The target is a TOBE domain-containing protein from Solidesulfovibrio.

Target sequence: MPASARNAFFGQVTHVRRGTLLTEVSLRAQGGLSLASVITTESFESLLLSEGAAVTALIKPPEVLVGRENGGLHTSARNNFKGRVTSLRSDGVAVEVMGKLDGGTPMCALITAKSLTSLEIKENDEVSFFFKAVNVILSAS

Starting antibody Fv, with heavy (H:) and light (L:) chains each numbered sequentially: VH: EVQLQQSGAELARPGASVKLSCKASGYTFTNDIMQWVKQRPGQGLEWIGAINLGDGRTRYIQNFKGKATLTADKSSSTAYMQLSSLASEDSAVYYCARGPGPLFPWTMGYWGQGTSVTVSS VL: DIVMTQSPASLSMAIGEKVTIRCITSTDEDVLVNWYQQKPGEPPKLLISELAGRAPGVPSRFSSSGYGTDFVFTIENMLSEDVADYYCLQELEGSLTFGGGTKLEIK

Structure prediction before any mutation:
């Protein structure tokens, strides 16, 4: 069962930290969200972006992790957003966890059914959606 | 109303160069990306490259590196494309295009009317 | 290089029929796909932006969908004014590629 939604964050570039091989792009997205993306410097240069430029950040549902909010997760994931589960769709092996982040932005994670059970996630639960900056890709179209 | 006005048709000999222009009017955006597209007679659309009108940075698809050179004059809101070492396969209509607004700078929402380039011996 | 495979290359449809055009990208990364219409002698015209929706003035019978590598453009209830060439365009981090185009004609 493929995910039925994509995760897209419309925003503007707030900061760029350029390295030799990789470039970190910080953006402020709809709903007041601050995101980080790490892409190759070649890719960043191809986008012709400056600070203040409009950009869309994309993250695939399988790359999004879900955690219990009341646990103080300390991970290497730079993007961590509080949200509320709005629906769950299972095929028995995997579960699509749909949520709404603070500020109203929709979010989708694809996790195993076993993980859903272990985390005891149900509709209307408050959870964290988190993902690594290196898994975030950028588009400006 | 946003308009992109392109320069007139060009007739050139093989080996020559031509410089096409595309003037934007109506309004300007921060982070203005102007894109260029080629279409040979009876053929599909082929993306060439783009220029940031604010700072002059450029991006080209591999096939046009060395063939096309994009420049801009920010004060006149005019973008230019020079085509060098012209050959028969460069005979085409060339379009400029830009975004519909500041939120989608790479979306080609406004298009120029096209400039025909004919290369003949 | 990313390749955008557009099918069919040509299509003849009767008025009122449903038109379906597909584009498949060669990359397994997420891409954004926009759709353009071009009538003879005219520049291309944006019809649908994946993120911004239908361009102003574009009727609701035009729609698109897709996920991953497989993208579909649909015209419900074809009209004679829909006779044109149609193109998909994908973008991934500053890399842009048009599909090969679809010539749509009345049967």
């Amino acid at each position: 069962m493929p995910a039925s939604a994509r995760n897209a964050f419309f925003g503007q570039v707030t900061h760029v930290r350029r390295g030799t091989l990789l470039t970190e792009v910080s953006l402020r997205a709809q709903g007041g969200l601050s995101l980080a993306s790490v892409i190759t410097t070649e890719s960043f240069e191809s986008l012709l972006l400056s600070e203040g430029a409009a950009v869309t950040a994309l993250i695939k549902p399988p790359e999004v992790l879900v955690g219990r909010e009341n646990g103080g997760l300390h991970t290497s994931a730079r993007n961590n957003f509080k949200g509320r589960v709005t629906s769950l769709r299972s095929d028995g092996v995997a579960v699509e966890v749909m949520g709404k982040l603070d500020g109203g932005t929709p979010m989708c994670a694809l996790i195993t059914a076993k993980s859903l059970t272990s985390l005891e996630i149900k509709e209307n639960d408050e959870v964290s959606f988190f993902f690594k900056a290196v898994n975030v890709i950028l588009s400006a179209s | 109303e946003v308009q992109l006005q392109q320069s007139g048709a060009e007739l050139a000999r093989p080996g020559a160069s031509v410089k096409l222009s595309c003037k934007a009017s109506g309004y300007t955006f921060t982070n203005d990306i102007m894109q260029w597209v080629k279409q040979r007679p009876g053929q599909g659309l082929e993306w060439i490259g783009a220029i940031n009108l604010g700072d002059g940075r450029t991006r080209y698809i591999q096939n046009f590196k060395g063939k096309a050179t994009l420049t801009a004059d920010k004060s006149s809101s005019t973008a230019y494309m020079q085509l060098s070492s012209l050959a028969s396969e460069d005979s085409a209509v060339y379009y400029c295009a830009r975004g519909p607004g500041p939120l989608f700078p790479w979306t080609m929402g406004y298009w120029g009317q096209g400039t025909s380039v004919t290369v003949s011996s | 290089d990313i390749v955008m495979t557009q099918s069919p290359a040509s299509l003849s449809m009767a008025i009122g029929e449903k038109v379906t055009i597909r584009c498949i990208t060669s990359t397994d990364e997420d891409v954004l796909v926009n759709w353009y219409q071009q009538k003879p002698g005219e520049p291309p015209k944006l019809l649908i932006s994946e993120l911004a929706g239908r361009a102003p003035g574009v009727p609701s019978r035009f729609s698109s969908s897709g996920y991953g590598t497989d993208f579909v453009f649909t015209i419900e209830n074809m009209l004679s004014e829909d006779v044109a060439d149609y193109y998909c365009l994908q973008e991934l981090e500053g890399s842009l590629t048009f599909g090969g185009g679809t010539k749509l004609e009345i049967k």

All structures and binding effects here are predictions from modelled interfaces, not measurements.

The first trial combines H:I33R, L:L32Y and L:E50Q. H:I33 rests on L48 (unprefixed residues are the target's), L:L32 lies against L58 and S139, and L:E50 forms a salt bridge with R6. From what the model says, these mutations likely diminish binding greatly, so the starting design remains the incumbent. No reliable pose emerges. Placing a charge against a leucine and neutralising the partner of R6 could each be costly.

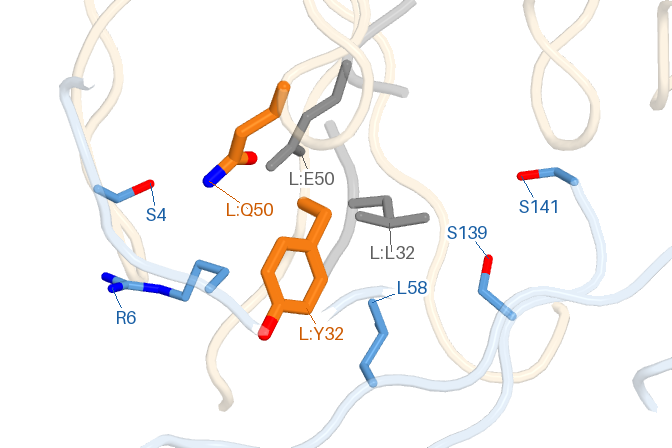
L:L32Y and L:E50Q near R6, L58 and S139, with old side chains gray, new ones orange and target residues blue. Only one of the repeated predictions is pictured each time, with dashes for its possible hydrogen bonds; only those that persist from model to model count as bonds in the text.

Trial 2 makes L:V31D, L:L32W and L:E91T. L:V31 hydrogen-bonds to R6 through its backbone, L:L32 contacts L58 and S139, and L:E91 hydrogen-bonds to S139, A140 and S141. Scored against the target, the variant shows essentially no change in predicted affinity and is not kept. The backbone bond survives, and the tryptophan spreads over R6, L58 and I137, perhaps compensating for the bonds that the short threonine loses.

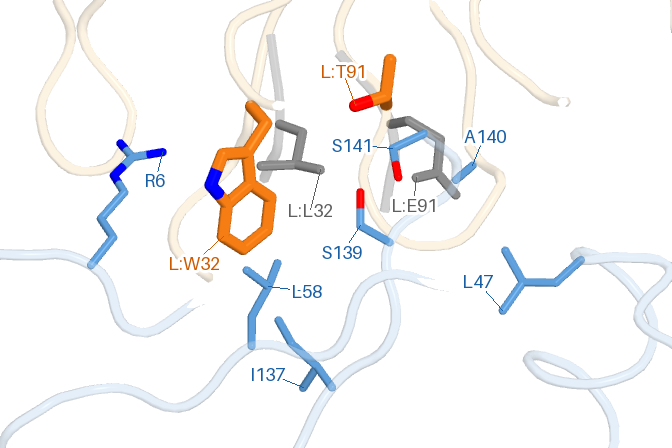
L:L32W and L:E91T with R6, L58, I137 and S139 to S141.

Trial 3 introduces H:L103D, L:N34D and L:G94E, where the original residues graze A54, S141 and the S46–L47 pair, respectively. The predicted verdict is a severely impaired binder, with no dependable pose. Three new carboxylates near uncharged surface may shed water without finding compensating partners.

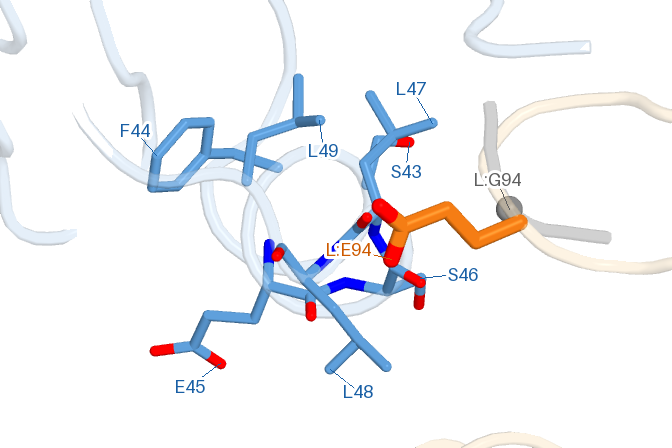
L:G94E beside S46 and L47, with the variant laid onto the earlier pose.

Trial 4 brings H:N31Y, H:D55T and L:E93Q. The two heavy-chain residues only brush S50, whereas L:E93 lies against I39, S43, I137 and L138, hydrogen-bonding to S43 and the L138 backbone. Compared with the incumbent, the variant is predicted to bind better, and it takes over. H:Y31 bonds to the L47 backbone and covers L48 to S50, A53 and A140, while H:T55 stays peripheral. L:Q93 keeps most of the packing without those hydrogen bonds. Both the added aromatic surface and the removal of charge from beside two isoleucines may help.

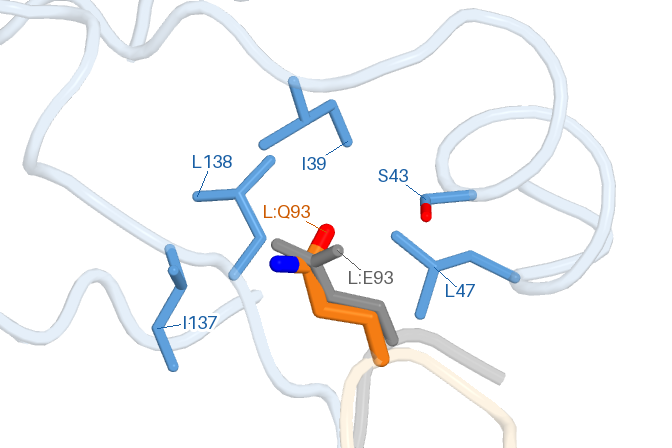
L:E93Q among I39, S43, L47, I137 and L138.

Trial 5 tests H:T30S, H:Y31F and H:F104N. The H:T30 backbone bonds to S50, H:Y31 holds its new patch, and H:F104 in CDR-H3 sits against F10 and S141. Engagement with the target likely fades sharply, and the model cannot place the variant with confidence. Losing the ring that meets F10 is a plausible cause, although the tyrosine hydroxyl disappears too.

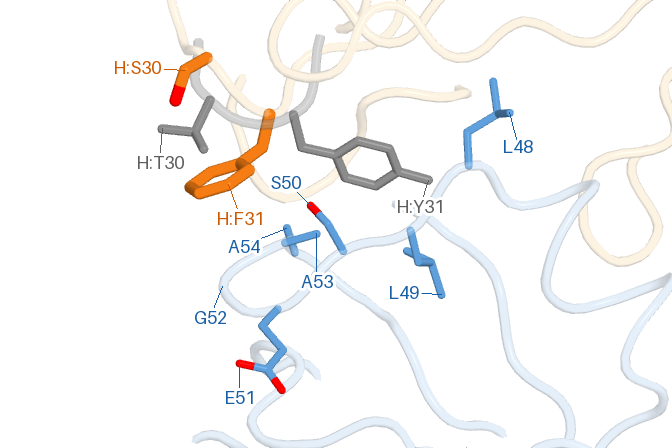
H:Y31F and H:T30S beside the target stretch from L48 to A54.

Trial 6 applies H:I33N, H:T58L and H:P105G. H:I33 contacts L48, H:T58 scarcely reaches it, and H:P105 rests on A140. The model suggests much weaker binding and offers no credible pose. Asparagine, like arginine earlier, is a polar replacement facing L48, and glycine may loosen a loop that proline holds in shape.

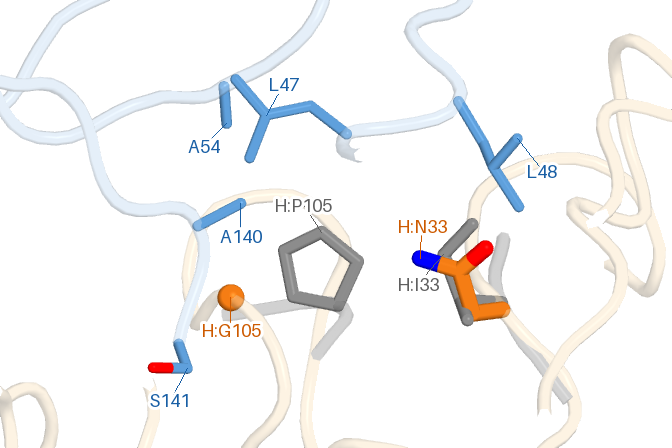
H:P105G and H:I33N near L48 and A140, with the variant laid onto the earlier pose.

Trial 7 joins H:R59K, H:W106R and L:D30Y. H:R59 lies on S46 and L48. H:W106 contacts L47, L48, A140 and S141, bonding to the backbones of L47 and A140, and L:D30 forms a salt bridge with R6 and touches K60. This variant shows a gain in predicted affinity and becomes the incumbent. H:K59 adds a hydrogen bond to S46. H:R106 retains the A140 bond and reaches the backbones of both S46 and L47, whose carbonyls, near a helix end, should suit a positive hydrogen-bond donor. L:Y30 bonds to R6 and spreads across L58, I59, K60 and I137. No single mutation can be credited.

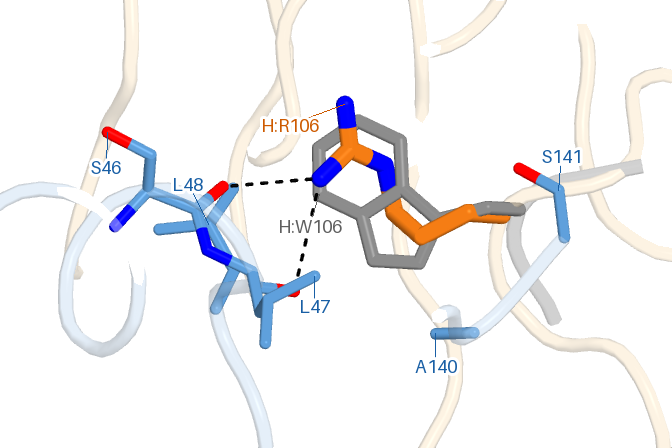
H:W106R with S46, L47, L48, A140 and S141.

Trial 8 pairs H:P105D with L:Y30W, altering the proline on A140 and the tyrosine between R6 and I137. The computed verdict is a greatly impaired binder. The tryptophan preserves the packing but loses the bond to R6. The aspartate makes no lasting contact, and neighbouring H:R106 releases the S46 backbone, suggesting a disturbed CDR-H3.

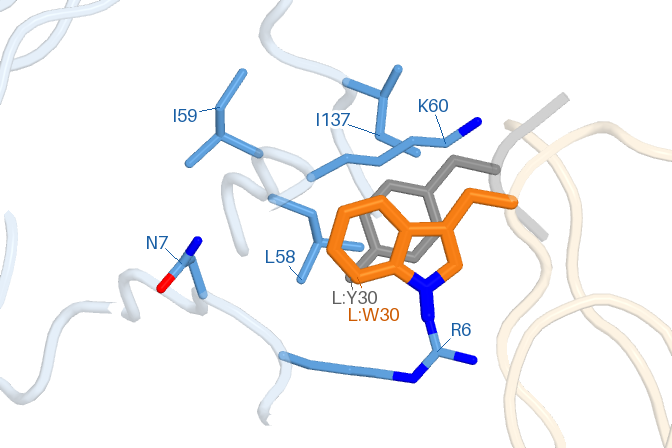
L:Y30W against R6, L58, I59, K60 and I137.

Trial 9 makes H:A50S, H:I51L and L:Y30K. The heavy-chain pair in CDR-H2 hardly touches L48, while L:Y30 covers the patch around R6 and K60. Predicted binding is judged far worse than the incumbent's. The pose changes: the new heavy-chain residues lose contact, and the lysine pairs with E63 and lies against N135 and I137. Repulsion from R6 and K60 may drive the shift.

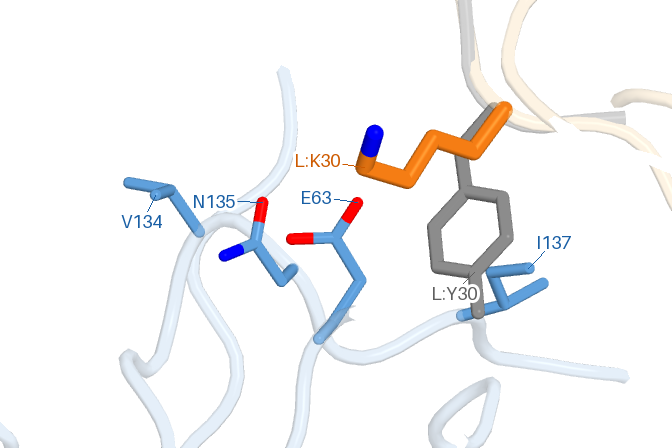
L:Y30K with E63, N135 and I137, with the old binder laid onto the variant's pose.

Trial 10 combines H:P105Y and H:R106T, replacing the proline on A140 and the arginine that bonds to S46, L47 and A140. The variant's engagement likely weakens drastically. The tyrosine settles on F10 and A54, H:F104 loses F10 and S141, and the threonine merely skims S141. The new ring apparently cannot make up for the lost backbone bonds and phenylalanine contacts.

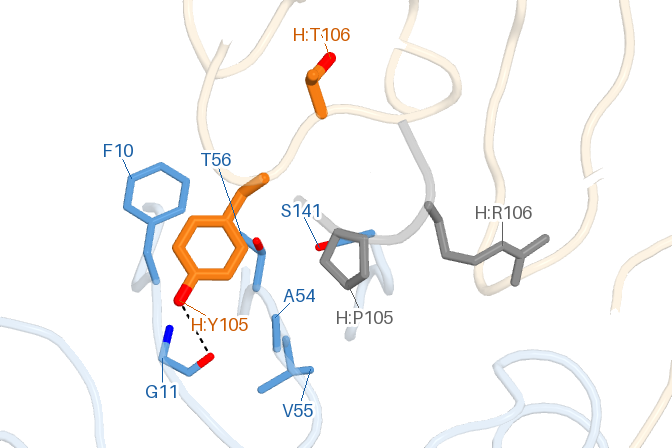
H:P105Y and H:R106T near F10, A54 and S141, with the old binder laid onto the variant's pose.

Trial 11 restores two starting residues through H:Y31N and L:Y30D. By now H:Y31 rests only on S50, while L:Y30 retains its broad patch. According to the model, this likely has little effect on binding, and the incumbent keeps both tyrosines. The asparagine bonds to S50 and touches A53, the aspartate contacts K60, and L:V31 and L:L32 take up contacts with R6. The tyrosines thus seem dispensable as a pair, which points tentatively to H:K59 and H:R106 for the gain in trial 7.

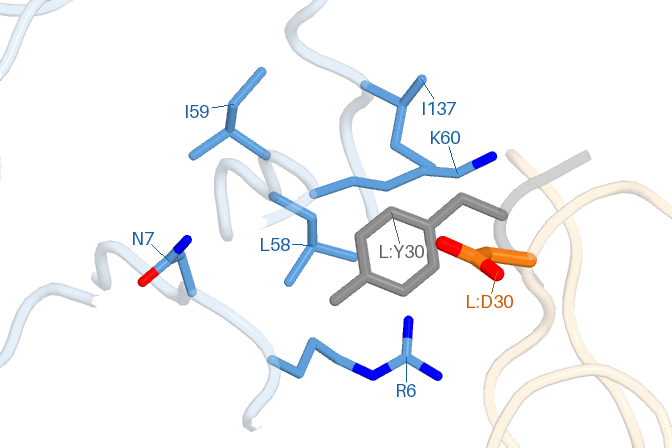
L:Y30D beside R6, L58, K60 and I137.

Trial 12 introduces H:F104L, L:E91Y and L:G94P. H:F104 meets F10 and S141, L:E91 bonds to S139 and touches S141, and L:G94 grazes S46 and L47. The result is a large loss in computed affinity. The leucine misses F10, and the tyrosine makes only faint contact. The proline presses on S46, while H:K59 loses its bond to S46 and H:R106 its bond to L47. Since threonine was tolerated at L:91, the lost S139 bond is probably not the whole explanation.

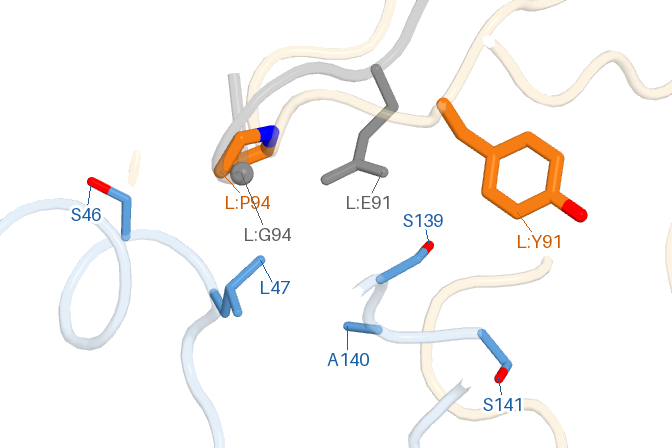
L:E91Y and L:G94P with S46, L47 and S139 to S141.

Trial 13 tries H:P105L and H:R106V, again changing the proline on A140 and the arginine that reaches S46 and L47. The modelled verdict is a much poorer binder. The leucine moves to F10 and T56, H:F104 loses its partners, and the valine has no persistent contact. As with threonine, a short branched side chain at H:106 seems unable to span the gap.

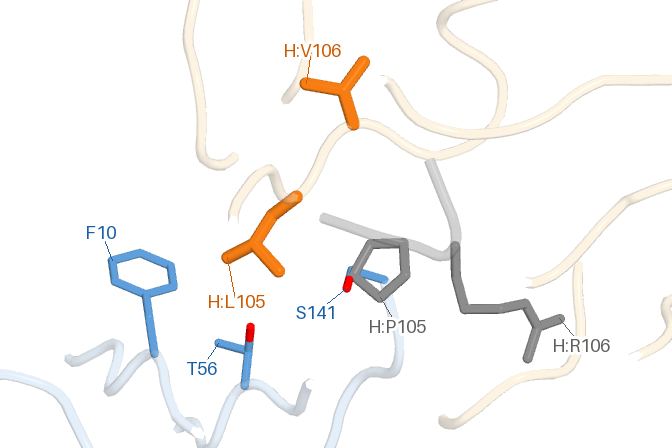
H:R106V and H:P105L near F10, T56 and S141, with the old binder laid onto the variant's pose.

Trial 14 applies H:A50W, L:D28S and L:L32I. H:A50 lies just within reach of L48, the L:D28 backbone bonds to K60, and L:L32 rests on L58. Against the incumbent, binding is predicted to be far worse, and no trustworthy pose is found. Tryptophan may overfill the alanine's space, though the other mutations could contribute.

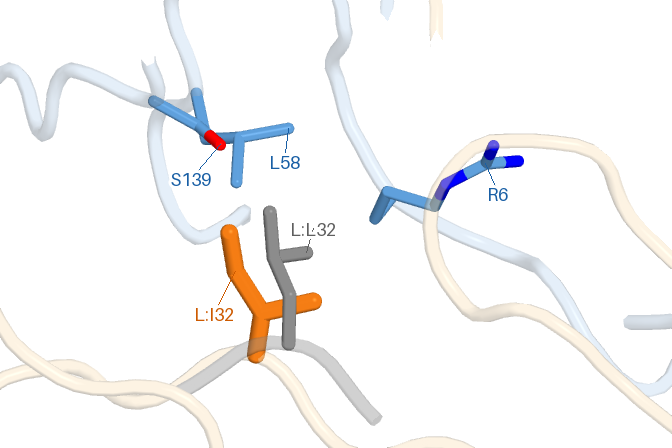
L:L32I near R6, L58 and S139.

Trial 15 pairs H:N52L with L:S95N. H:N52 hydrogen-bonds to S50 and the L48 backbone, while L:S95 has no regular target contact. Engagement likely intensifies, and this variant becomes the incumbent. The leucine only brushes L48 and the asparagine S46, although H:R57 gains packing on L48 and L:Q93 on L47. With hydrogen bonds lost and little added directly, the contacts do not readily explain the gain.

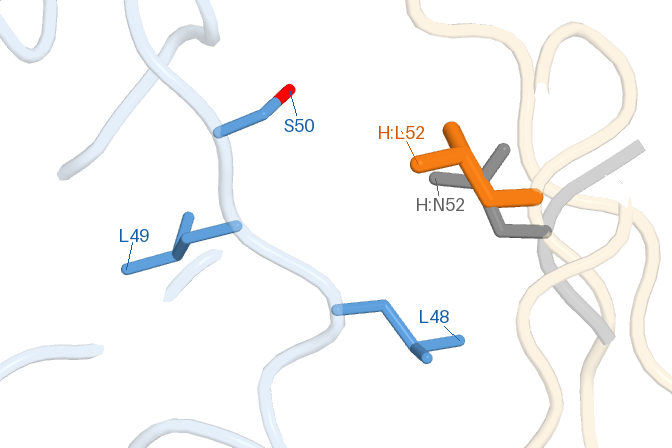
H:N52L beside L48, L49 and S50.

Trial 16 tests H:R106Y, L:Q93V and L:N95S. H:R106 holds its backbone bonds, L:Q93 contacts S43, L47 and I137 and bonds to L138, and L:N95 grazes S46. The model indicates greatly diminished binding, with no convincing pose. Tryptophan once served at H:106, so aromaticity alone is an unlikely cause. Tyrosine may misplace its donor group, and valine lacks the glutamine's reach.

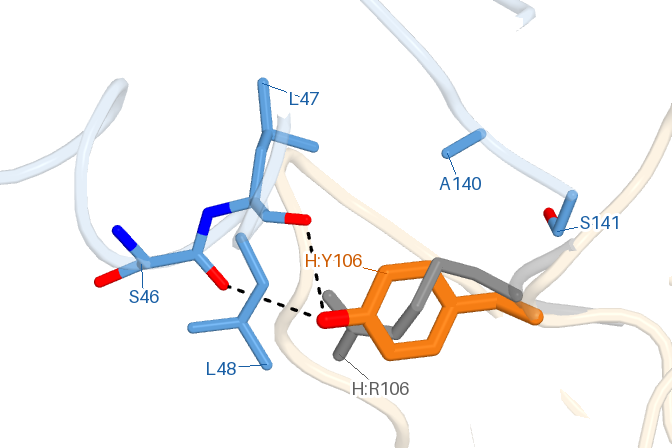
H:R106Y with S46, L47, L48, A140 and S141.

Trial 17 makes H:L52F, L:E50W and L:G94S. H:L52 lightly touches L48, L:E50 forms its salt bridge with R6, and L:G94 skims S46 and L47. The variant shows a steep loss in predicted affinity and cannot be placed reliably. As in trial 1, the counter-charge for R6 is gone, though crowding at the other two positions may also matter.

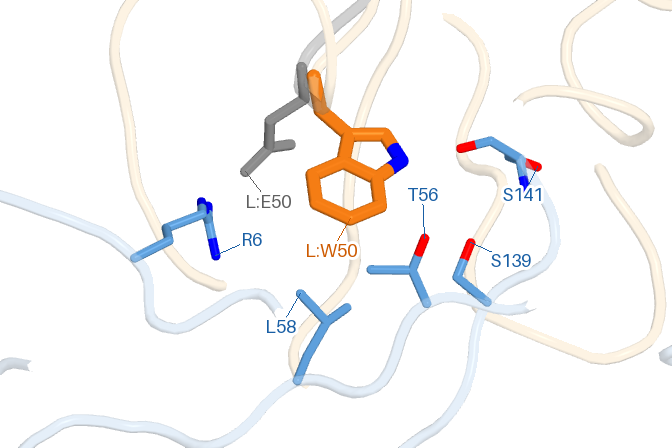
L:E50W near R6, T56 and L58, with the variant laid onto the earlier pose.

The best design is therefore that of trial 15, carrying H:N31Y, H:N52L, H:D55T, H:R59K, H:W106R, L:D30Y, L:E93Q and L:S95N. It has a confidently modelled interface and is predicted to bind far better than the start.

Final sequence: VH: EVQLQQSGAELARPGASVKLSCKASGYTFTYDIMQWVKQRPGQGLEWIGAILLGTGRTKYIQNFKGKATLTADKSSSTAYMQLSSLASEDSAVYYCARGPGPLFPRTMGYWGQGTSVTVSS VL: DIVMTQSPASLSMAIGEKVTIRCITSTDEYVLVNWYQQKPGEPPKLLISELAGRAPGVPSRFSSSGYGTDFVFTIENMLSEDVADYYCLQELQGNLTFGGGTKLEIK

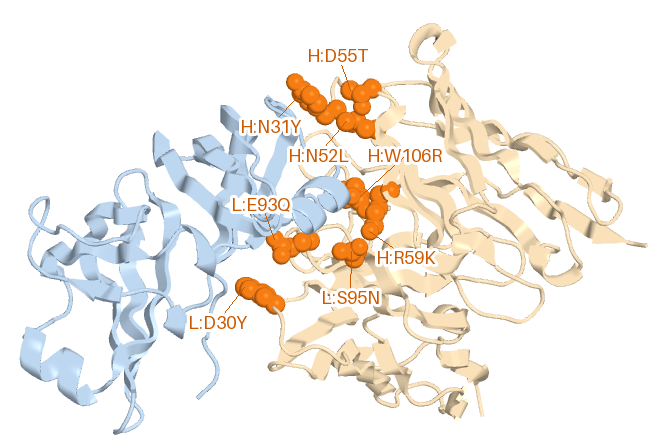
The final complex, with the target pale blue, the binder pale orange and side chains that differ from the start as orange spheres.

The predictions favor a binder centred on S46 to L48 and the target's tail from I137 to S141, though these preferences are inferred from grouped mutations. CDR-H3 does best with phenylalanine at H:104 against F10, proline at H:105 on A140, and a long hydrogen-bond donor at H:106, with arginine in the best design. Around L48 and S46, the favored residues are isoleucine at H:33 and lysine at H:59. The light chain is best served by glutamate at L:50 opposite R6, leucine or tryptophan at L:32 on L58, and neutral glutamine at L:93 beside I137. L:30 accepts tyrosine or aspartate, and H:31 tyrosine or asparagine. The predictions argue against polar residues at H:33, short branched ones at H:106, positive charge facing R6 and K60, clusters of new acids by uncharged surface, and replacing the small residues H:A50 and L:G94.